# Shaping an antibody against a bacterial cold-shock protein

The target is a bacterial cold-shock protein: MPTGTVKWFNPEKGYGAINPDDGSAEVFVHHTSISASGFRNLDEGQAVEYDVTDGPKGPQAENVTSA

The starting binder is an antibody Fv: VH: EVQLVESGGGLVQPGGSLRLSCATSGYTLNKGNMHWMRQAPGKGLEWVAGINLRRGSTSYADSVKGRFTISVDKSKNTLYLQMNSLRAEDTAVYYCARLNDDDDDYFGHGLDVWGQGTLVTVSS VL: DIQMTQSPSSLSASVGDRVTITCRASQDIDKVLNWYQQKPGKAPKLLIYYASTLQSGVPSRFSGSGSGTDYTLTISSLQPEDFATYYCQQQLKYPLTFGAGTKVEIK

Modelled complex:
């Protein structure tokens, strides 16, 4: 199960990037892929679990939850 | 001025192979994404494959996975689509297109440059 | 996969009419949606990207709006050269997916 740390997240635009714990390339995260009740945003430095899929701009996160 | 010109289409029997080329000018294939779309006669547009030019990663529609390969030769500034195990349902006009991502909007500007298309006919 | 449902499938309108074409995504695509025009025998042409941003060189009578799952392309005053098929396309996730198209006929 991939894990990583949120590098940045822009709550106004609704997207950001994750630094994977395994050192692989950063992974794009869109707010529509965050699995949470309430507000769908992430904080810089937050530990997360996620699935990785291919996206139009590179690796993209799905099913993002707090670790 | 960016131009894309497809070639390599033609008539082929089921089970056969073709390689499509997309020659580019006015654009260096070193960043952004390139895509192949197809359009069966009288039908809508279908995405076939994409390649991220910086990372070299590829993605395919389920209908072509395992049979088609998208690739780039940067020295020739040319995008390719290798099509193997062709089926009648692969009959279409094939377009290459650019997804330009040279601005700070993460999603880019859509498929802003298209080639003229090349026809592939798969028929007994 | 994100399915794009486009309506109507075809329409006829007179020169000068306001034309509205809709596109619904099967899930929230947060404005990551493009519109294309295709004339018979030609490649598609990008009109609008990111739901509402007009591509350079596209006449101002074309506009786009929407958010979430519901998007609209509007032609404020239809011209004879706007006879074409129009496609929406989402760009948030692979596979990239297009609507089935809307054929606009002048008359």
């Amino acid at each position: 199960m991939p894990t990583g740390t949120v590098k940045w997240f822009n709550p106004e635009k609704g997207y950001g990037a994750i630094n994977p714990d395994d050192g692989s390339a950063e992974v794009f995260v869109h707010h529509t892929s965050i699995s949470a009740s309430g507000f769908r945003n992430l904080d810089e430095g937050q530990a997360v679990e996620y699935d990785v899929t291919d996206g139009p701009k590179g690796p993209q996160a799905e099913n993002v939850t707090s670790a | 001025e960016v131009q894309l010109v497809e070639s390599g289409g033609g008539l082929v029997q089921p089970g056969g192979s073709l390689r499509l080329s997309c020659a580019t000018s006015g654009y260096t294939l070193n960043k952004g994404n390139m895509h192949w779309m197809r359009q069966a006669p009288g039908k809508g547009l279908e995405w076939v494959a994409g390649i991220n030019l910086r990372r070299g990663s590829t993605s395919y529609a389920d209908s072509v996975k395992g049979r088609f390969t998208i690739s780039v030769d940067k020295s020739k500034n040319t995008l390719y689509l290798q099509m193997n195990s062709l089926r009648a349902e692969d009959t279409a006009v094939y377009y290459c297109a650019r997804l330009n991502d040279d601005d700070d909007d993460y999603f880019g500007h859509g498929l802003d440059v298209w080639g003229q298309g090349t026809l592939v006919t798969v028929s007994s | 996969d994100i399915q794009m449902t486009q309506s109507p499938s075809s329409l006829s309108a007179s020169v000068g009419d306001r034309v509205t074409i809709t596109c619904r995504a099967s899930q929230d695509i947060d404005k990551v949606l493009n519109w294309y025009q295709q004339k018979p025998g030609k490649a598609p042409k990008l009109l609008i990207y990111y739901a509402s941003t007009l591509q350079s060189g596209v006449p101002s009578r074309f506009s786009g709006s929407g958010s979430g799952t519901d998007y609209t392309l509007t032609i404020s005053s239809l011209q004879p050269e706007d006879f074409a098929t129009y496609y929406c396309q989402q760009q948030l996730k692979y596979p990239l997916t297009f609507g089935a198209g809307t054929k606009v006929e002048i008359k």

Binder residues carry H: for the heavy chain or L: for the light, numbered sequentially along each chain. Target residues have no prefix, so H30 is a target histidine.

The site includes aromatic strand residues (W8, Y15, F28, H30), a short helix (H31 to S33) and a loop (G55 to G58). Every structure and outcome here is computed, and none is measured. Each trial is compared with the reference, the best design so far. At first that is the starting Fv, which has no reliable predicted position on the target.

## The loops of the binding face

After H:F107->E + L:L92->N, how well does this antibody bind? Probably less well, the prediction says. Hydrophobic side chains in CDR-H3 and CDR-L3 become charged and polar, respectively. That may remove surface useful for packing, but neither design docks clearly enough to tell.

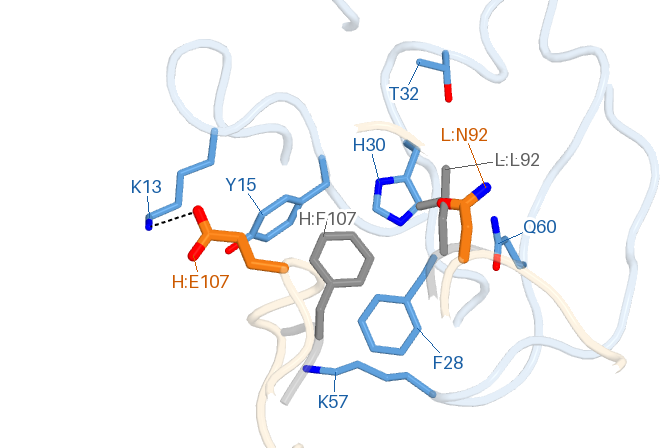
H:F107->E + L:L92->N near Y15, F28 and H30, with old side chains gray, new ones orange and target residues blue. Only one of the repeated predictions is pictured each time, with dashes for its possible hydrogen bonds; some don't hold up in repeat predictions, and the text doesn't count them.

Does H:T58->N + L:L92->W bring about stronger binding? No; predicted binding roughly matches the reference, which stays. With a polar swap in CDR-H2 and a large ring in CDR-L3, the placement remains uncertain, leaving no contacts to interpret.

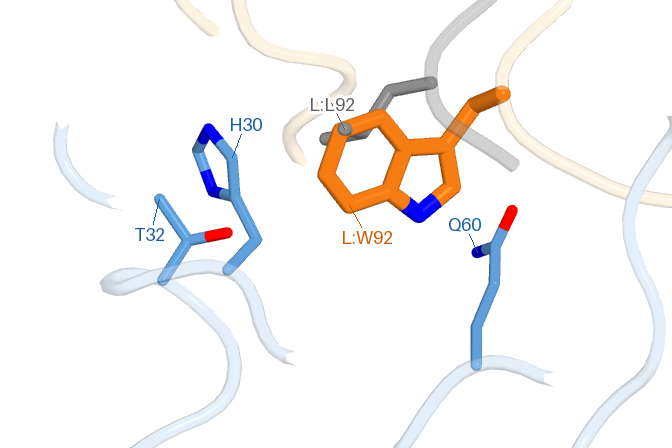
L:L92->W with target residues H30, T32 and Q60.

Does the H:N33->E + L:Y94->F variant bind more tightly than the reference? No, less tightly, as modelled. CDR-H1 gains a negative charge and CDR-L3 loses a hydroxyl. Without a trustworthy complex, the cause stays open.

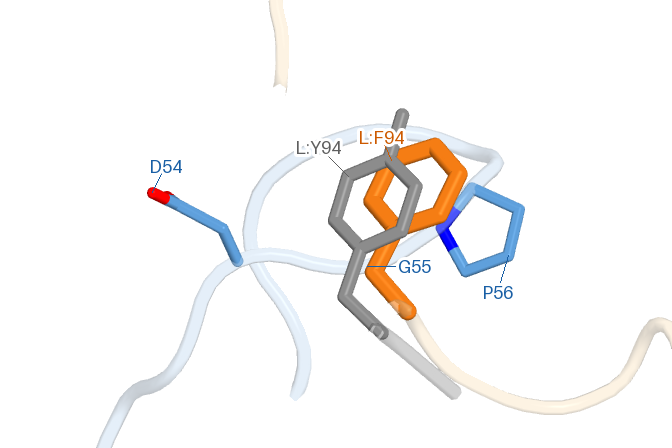
L:Y94->F beside the target's D54, G55 and P56.

Is binding impaired by L:D30->N + L:K93->Y? Yes, it is predicted to suffer. The pair removes an acid from CDR-L1 and a base from CDR-L3, and again there is no settled structure to explain the result.

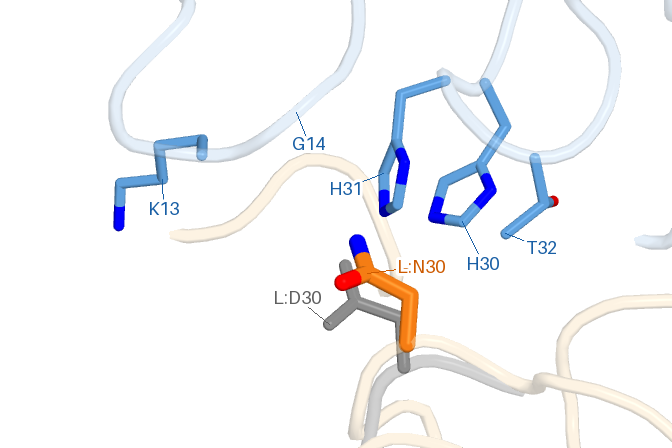
L:D30->N with the target's K13, H30 and H31.

Where does H:N33->T belong: stronger binder, weaker binder or no change? Essentially no change is predicted. The branched threonine only grazes P56, apparently too little to matter, and the starting design remains the reference.

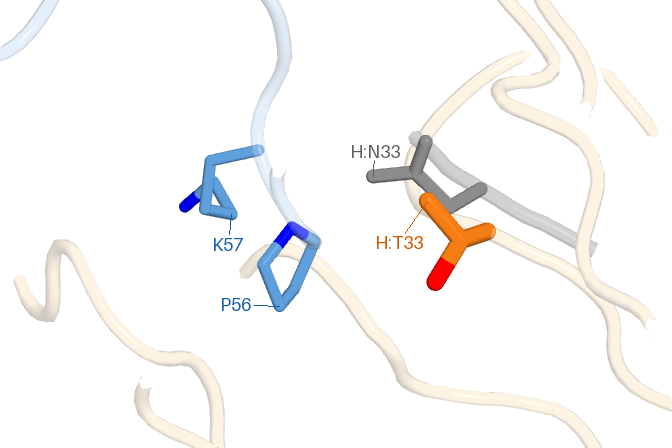
H:N33->T next to target residues P56 and K57.

## The P56 loop and the aromatic strands

After L:Q91->W, how well does the antibody bind? Probably better, according to the prediction. With glutamine in this CDR-L3 position the Fv has no definite placement; with tryptophan it has one, and the indole lies against P56 and K57. A broad ring plausibly suits proline and the hydrocarbon stretch of lysine. This variant becomes the reference.

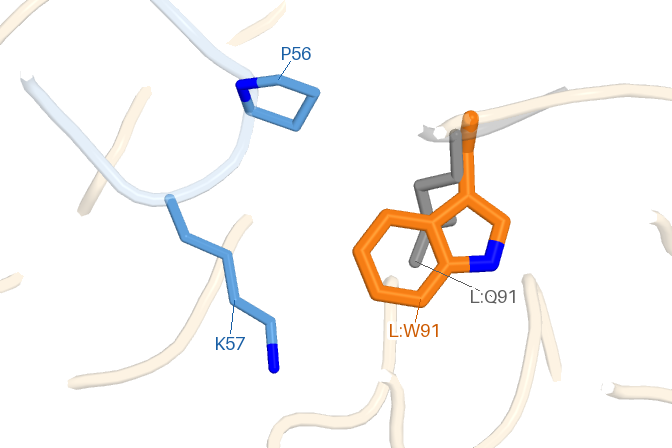
L:Q91->W with P56 and K57 of the target.

Does H:Y106->H strengthen binding? No; computed binding is about level, and the reference keeps tyrosine. That CDR-H3 residue rests against Y15, F28 and K57, with backbone hydrogen bonds to Y15 and K57. Histidine retains only the Y15 packing and the K57 bond, which suggests that a smaller ring can do the essential work.

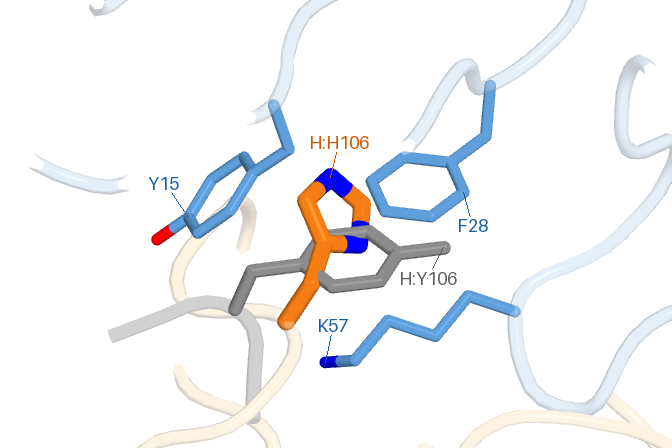
H:Y106->H among the target's Y15, F28 and K57.

Does the H:Y106->F + L:L92->S variant hold the target more tightly? No, far less tightly in the model, and the docking becomes unreliable. In the reference, L:L92 leans on H30 and makes a backbone hydrogen bond to Q60. Since H:Y106 tolerates histidine, losing leucine's bulk is a tempting explanation, but the missing tyrosine hydroxyl could also matter.

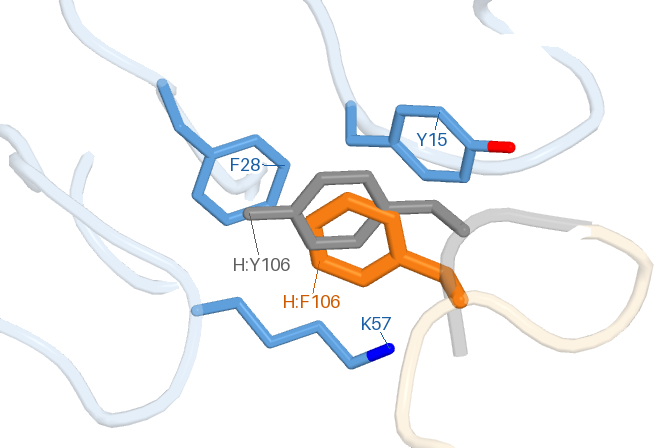
H:Y106->F with target residues Y15, F28 and K57.

Is binding impaired by H:F107->Y + H:G108->P? Yes, predicted binding is badly impaired. H:F107 nestles against Y15, F28 and H30, while H:G108 makes no lasting contact; the variant has no clear placement. A hydroxyl may crowd the aromatic patch, or proline may forbid a loop shape that glycine allows.

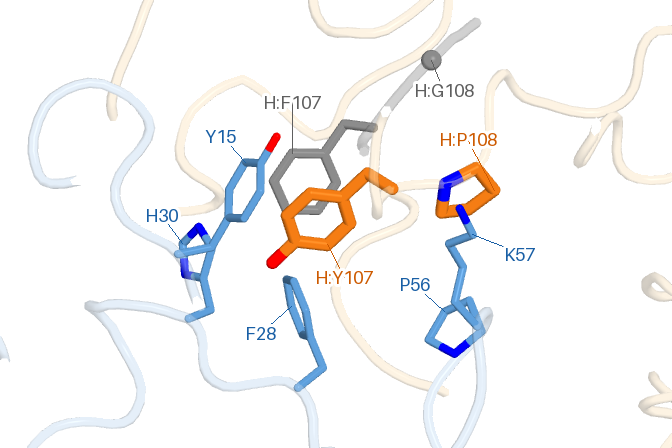
H:F107->Y + H:G108->P near the target's Y15, F28, H30 and K57.

Is H:R55->L + H:D105->Q a stronger binder, a weaker one or unchanged? A stronger one, by prediction, and both mutations enter the reference. In CDR-H2, leucine covers P59 as arginine does, without bringing a charge to a nonpolar ring. In CDR-H3, aspartate brushes Y15 and K57, and glutamine adds a light touch on K13. Fewer charges may make the surface easier to bury, though neither mutation is tested alone.

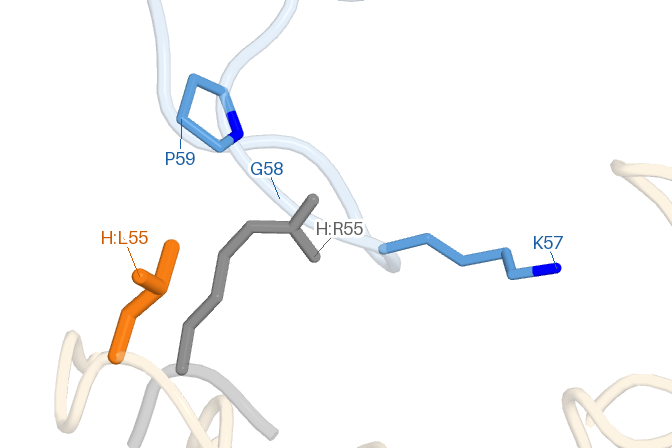
H:R55->L beside target residues K57, G58 and P59.

## The light chain, from P56 to the histidines

After H:L99->M + L:Y94->W, how does binding fare? It is expected to be much worse. In the reference, H:L99 meets P56 and K57, and L:Y94 lies along D54, G55 and P56. The variant cannot be placed with confidence, perhaps because a longer chain or wider ring disturbs the fit around this loop.

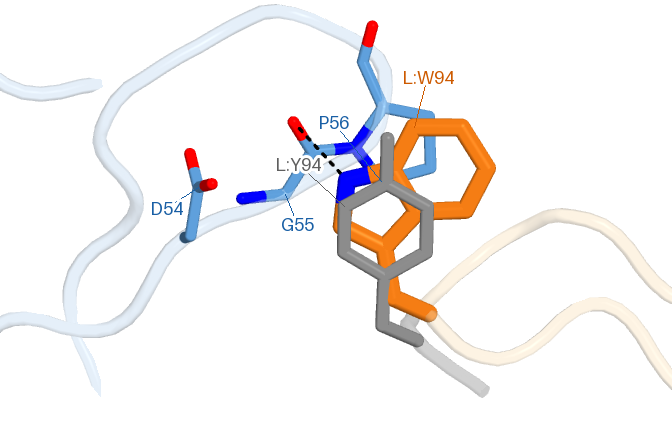
L:Y94->W with the target's D54, G55 and P56.

Does L:L92->F + L:Y94->N bring about stronger binding? No, modelled binding weakens sharply, and no dependable complex remains. The leucine against H30 grows into a rigid ring, while the tyrosine along D54 to P56 shrinks to an amide. Crowding at one spot or lost cover at the other could be responsible.

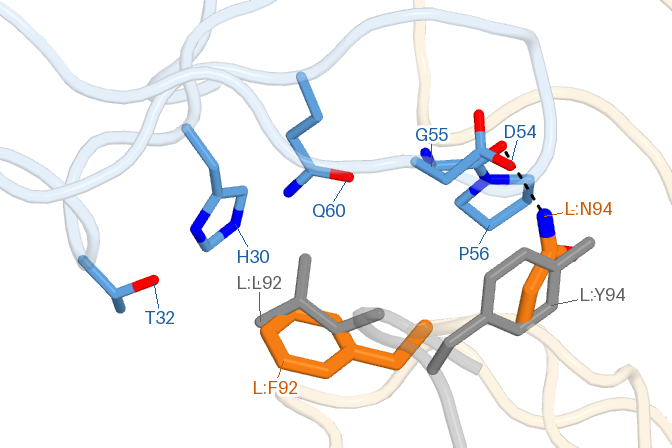
L:L92->F + L:Y94->N near target residues H30, D54, P56 and Q60.

Does the L:D30->T + L:Y50->M variant bind more tightly? Yes, far more tightly in the prediction, and it becomes the reference. Aspartate touches and hydrogen-bonds to H30 and H31; threonine keeps the H30 interactions and adds packing against Y15. Its hydroxyl and methyl seem suited to this partly polar, partly aromatic spot. In CDR-L2, methionine skims Y15, where tyrosine has no consistent contact. Either mutation, or both, may supply the gain.

The effects spread, too. H:Y106 reaches W8, H:F107 trades H30 for K57, H:L99 leaves K57, and L:D28 exchanges T32 packing for a hydrogen bond to H31.

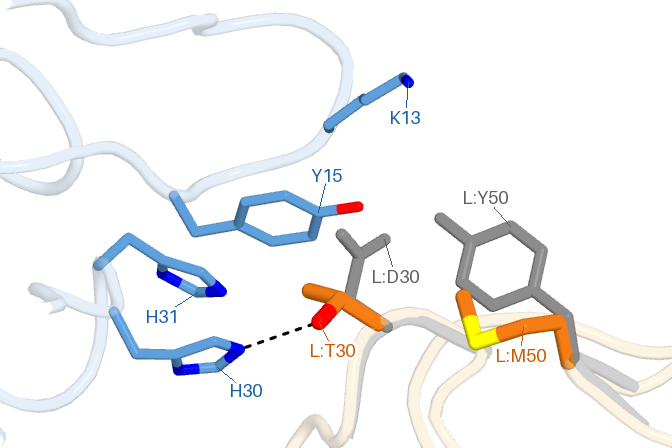
L:D30->T + L:Y50->M near the target's Y15, H30 and H31, with the old binder laid onto the new pose.

## Around Y15, F28 and H30

Is binding impaired by H:F107->P + L:L96->F? Yes, severely, as computed, and the docking turns uncertain. Proline removes the ring that meets Y15, F28 and K57 and constrains the backbone, while phenylalanine enlarges a residue already against P56. Either could upset the fit.

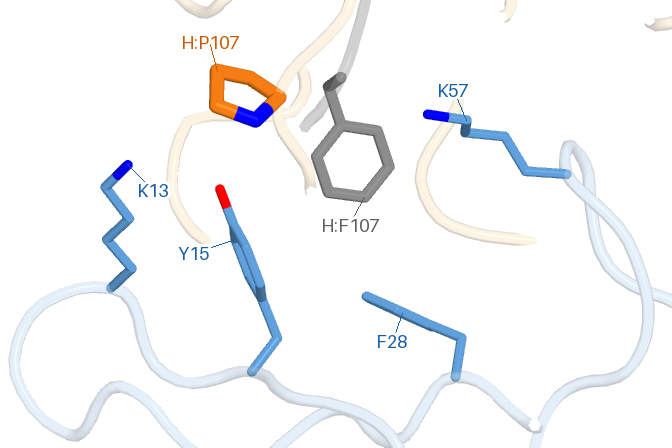
H:F107->P with target residues Y15, F28 and K57.

Where does L:L92->F fall on its own: stronger, weaker or unchanged? Much weaker, by prediction. Leucine now sits against F28 and H30, and replacing it is enough to lose a credible complex. The ring probably fits this space poorly. Tryptophan here appears harmless in the earlier pair, but that design has no settled interface to lose.

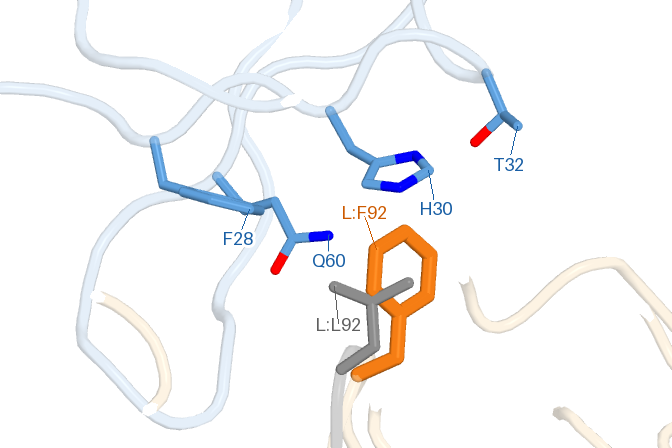
L:L92->F beside the target's F28, H30, T32 and Q60.

After H:F107->L + L:T30->I, how well does the antibody bind? Probably far less well, the model says. Leucine keeps Y15 but loses F28 and K57. Isoleucine touches Y15, H30 and H31, yet lacks threonine's hydrogen bond to H30. Elsewhere, L:D28 slips from H31 to T32 and L:K93 loses its salt bridge with E62, while L:W91 gains contact with K57. The new packing seemingly cannot repay the lost aromatic and polar contacts.

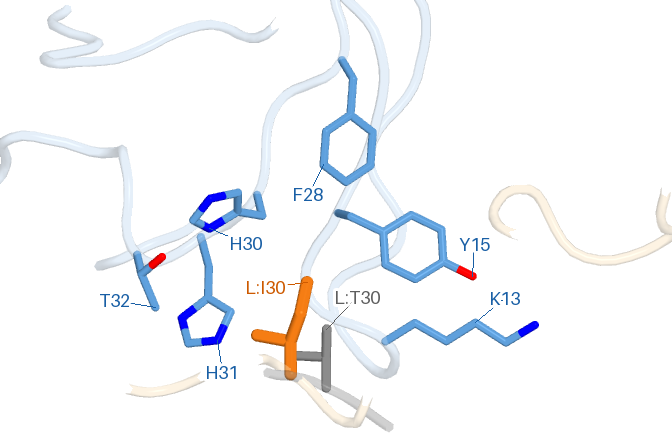
L:T30->I with the target's Y15, H30 and H31.

## The whole interface

The best design, predicted to bind far better than the start, carries H:R55->L + H:D105->Q + L:D30->T + L:Y50->M + L:Q91->W: VH: EVQLVESGGGLVQPGGSLRLSCATSGYTLNKGNMHWMRQAPGKGLEWVAGINLRLGSTSYADSVKGRFTISVDKSKNTLYLQMNSLRAEDTAVYYCARLNDDDDQYFGHGLDVWGQGTLVTVSS VL: DIQMTQSPSSLSASVGDRVTITCRASQDITKVLNWYQQKPGKAPKLLIYMASTLQSGVPSRFSGSGSGTDYTLTISSLQPEDFATYYCQQWLKYPLTFGAGTKVEIK

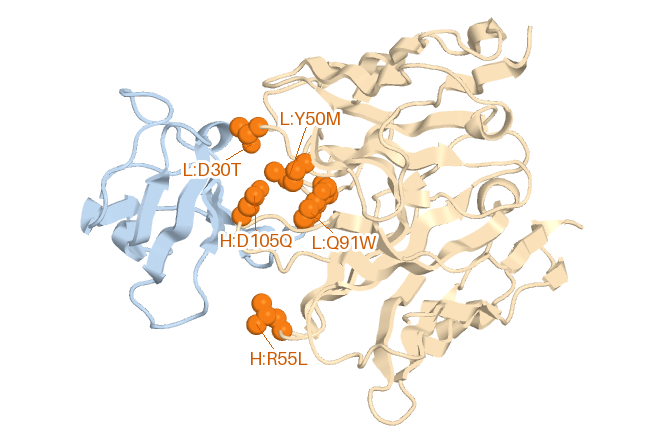
The final complex, with the target pale blue, the binder pale orange and side chains that differ from the start as orange spheres.

What does this target want? The predictions favor rings at H:Y106 and H:F107 against Y15, F28 and K57, with histidine tolerated at the first, and leucine at L:L92 against F28 and H30. Around the target's loop they favor uncharged packing: L:Y94 and L:L96 on P56, and H:L55 on P59, with H:N33 hydrogen-bonding to the P56 backbone. L:W91 is the one gain traced to a single mutation, although it is not among the main final contacts.

Near the helix they favor polar partners: hydrogen bonds from L:T30 to H30, L:D28 to H31, L:Q27 to T32 and L:K93 to S33, plus that lysine's salt bridge with E62. They argue most directly against phenylalanine in place of L:L92. Replacing H:F107 or L:Y94 also looks risky, though every such trial includes a second mutation.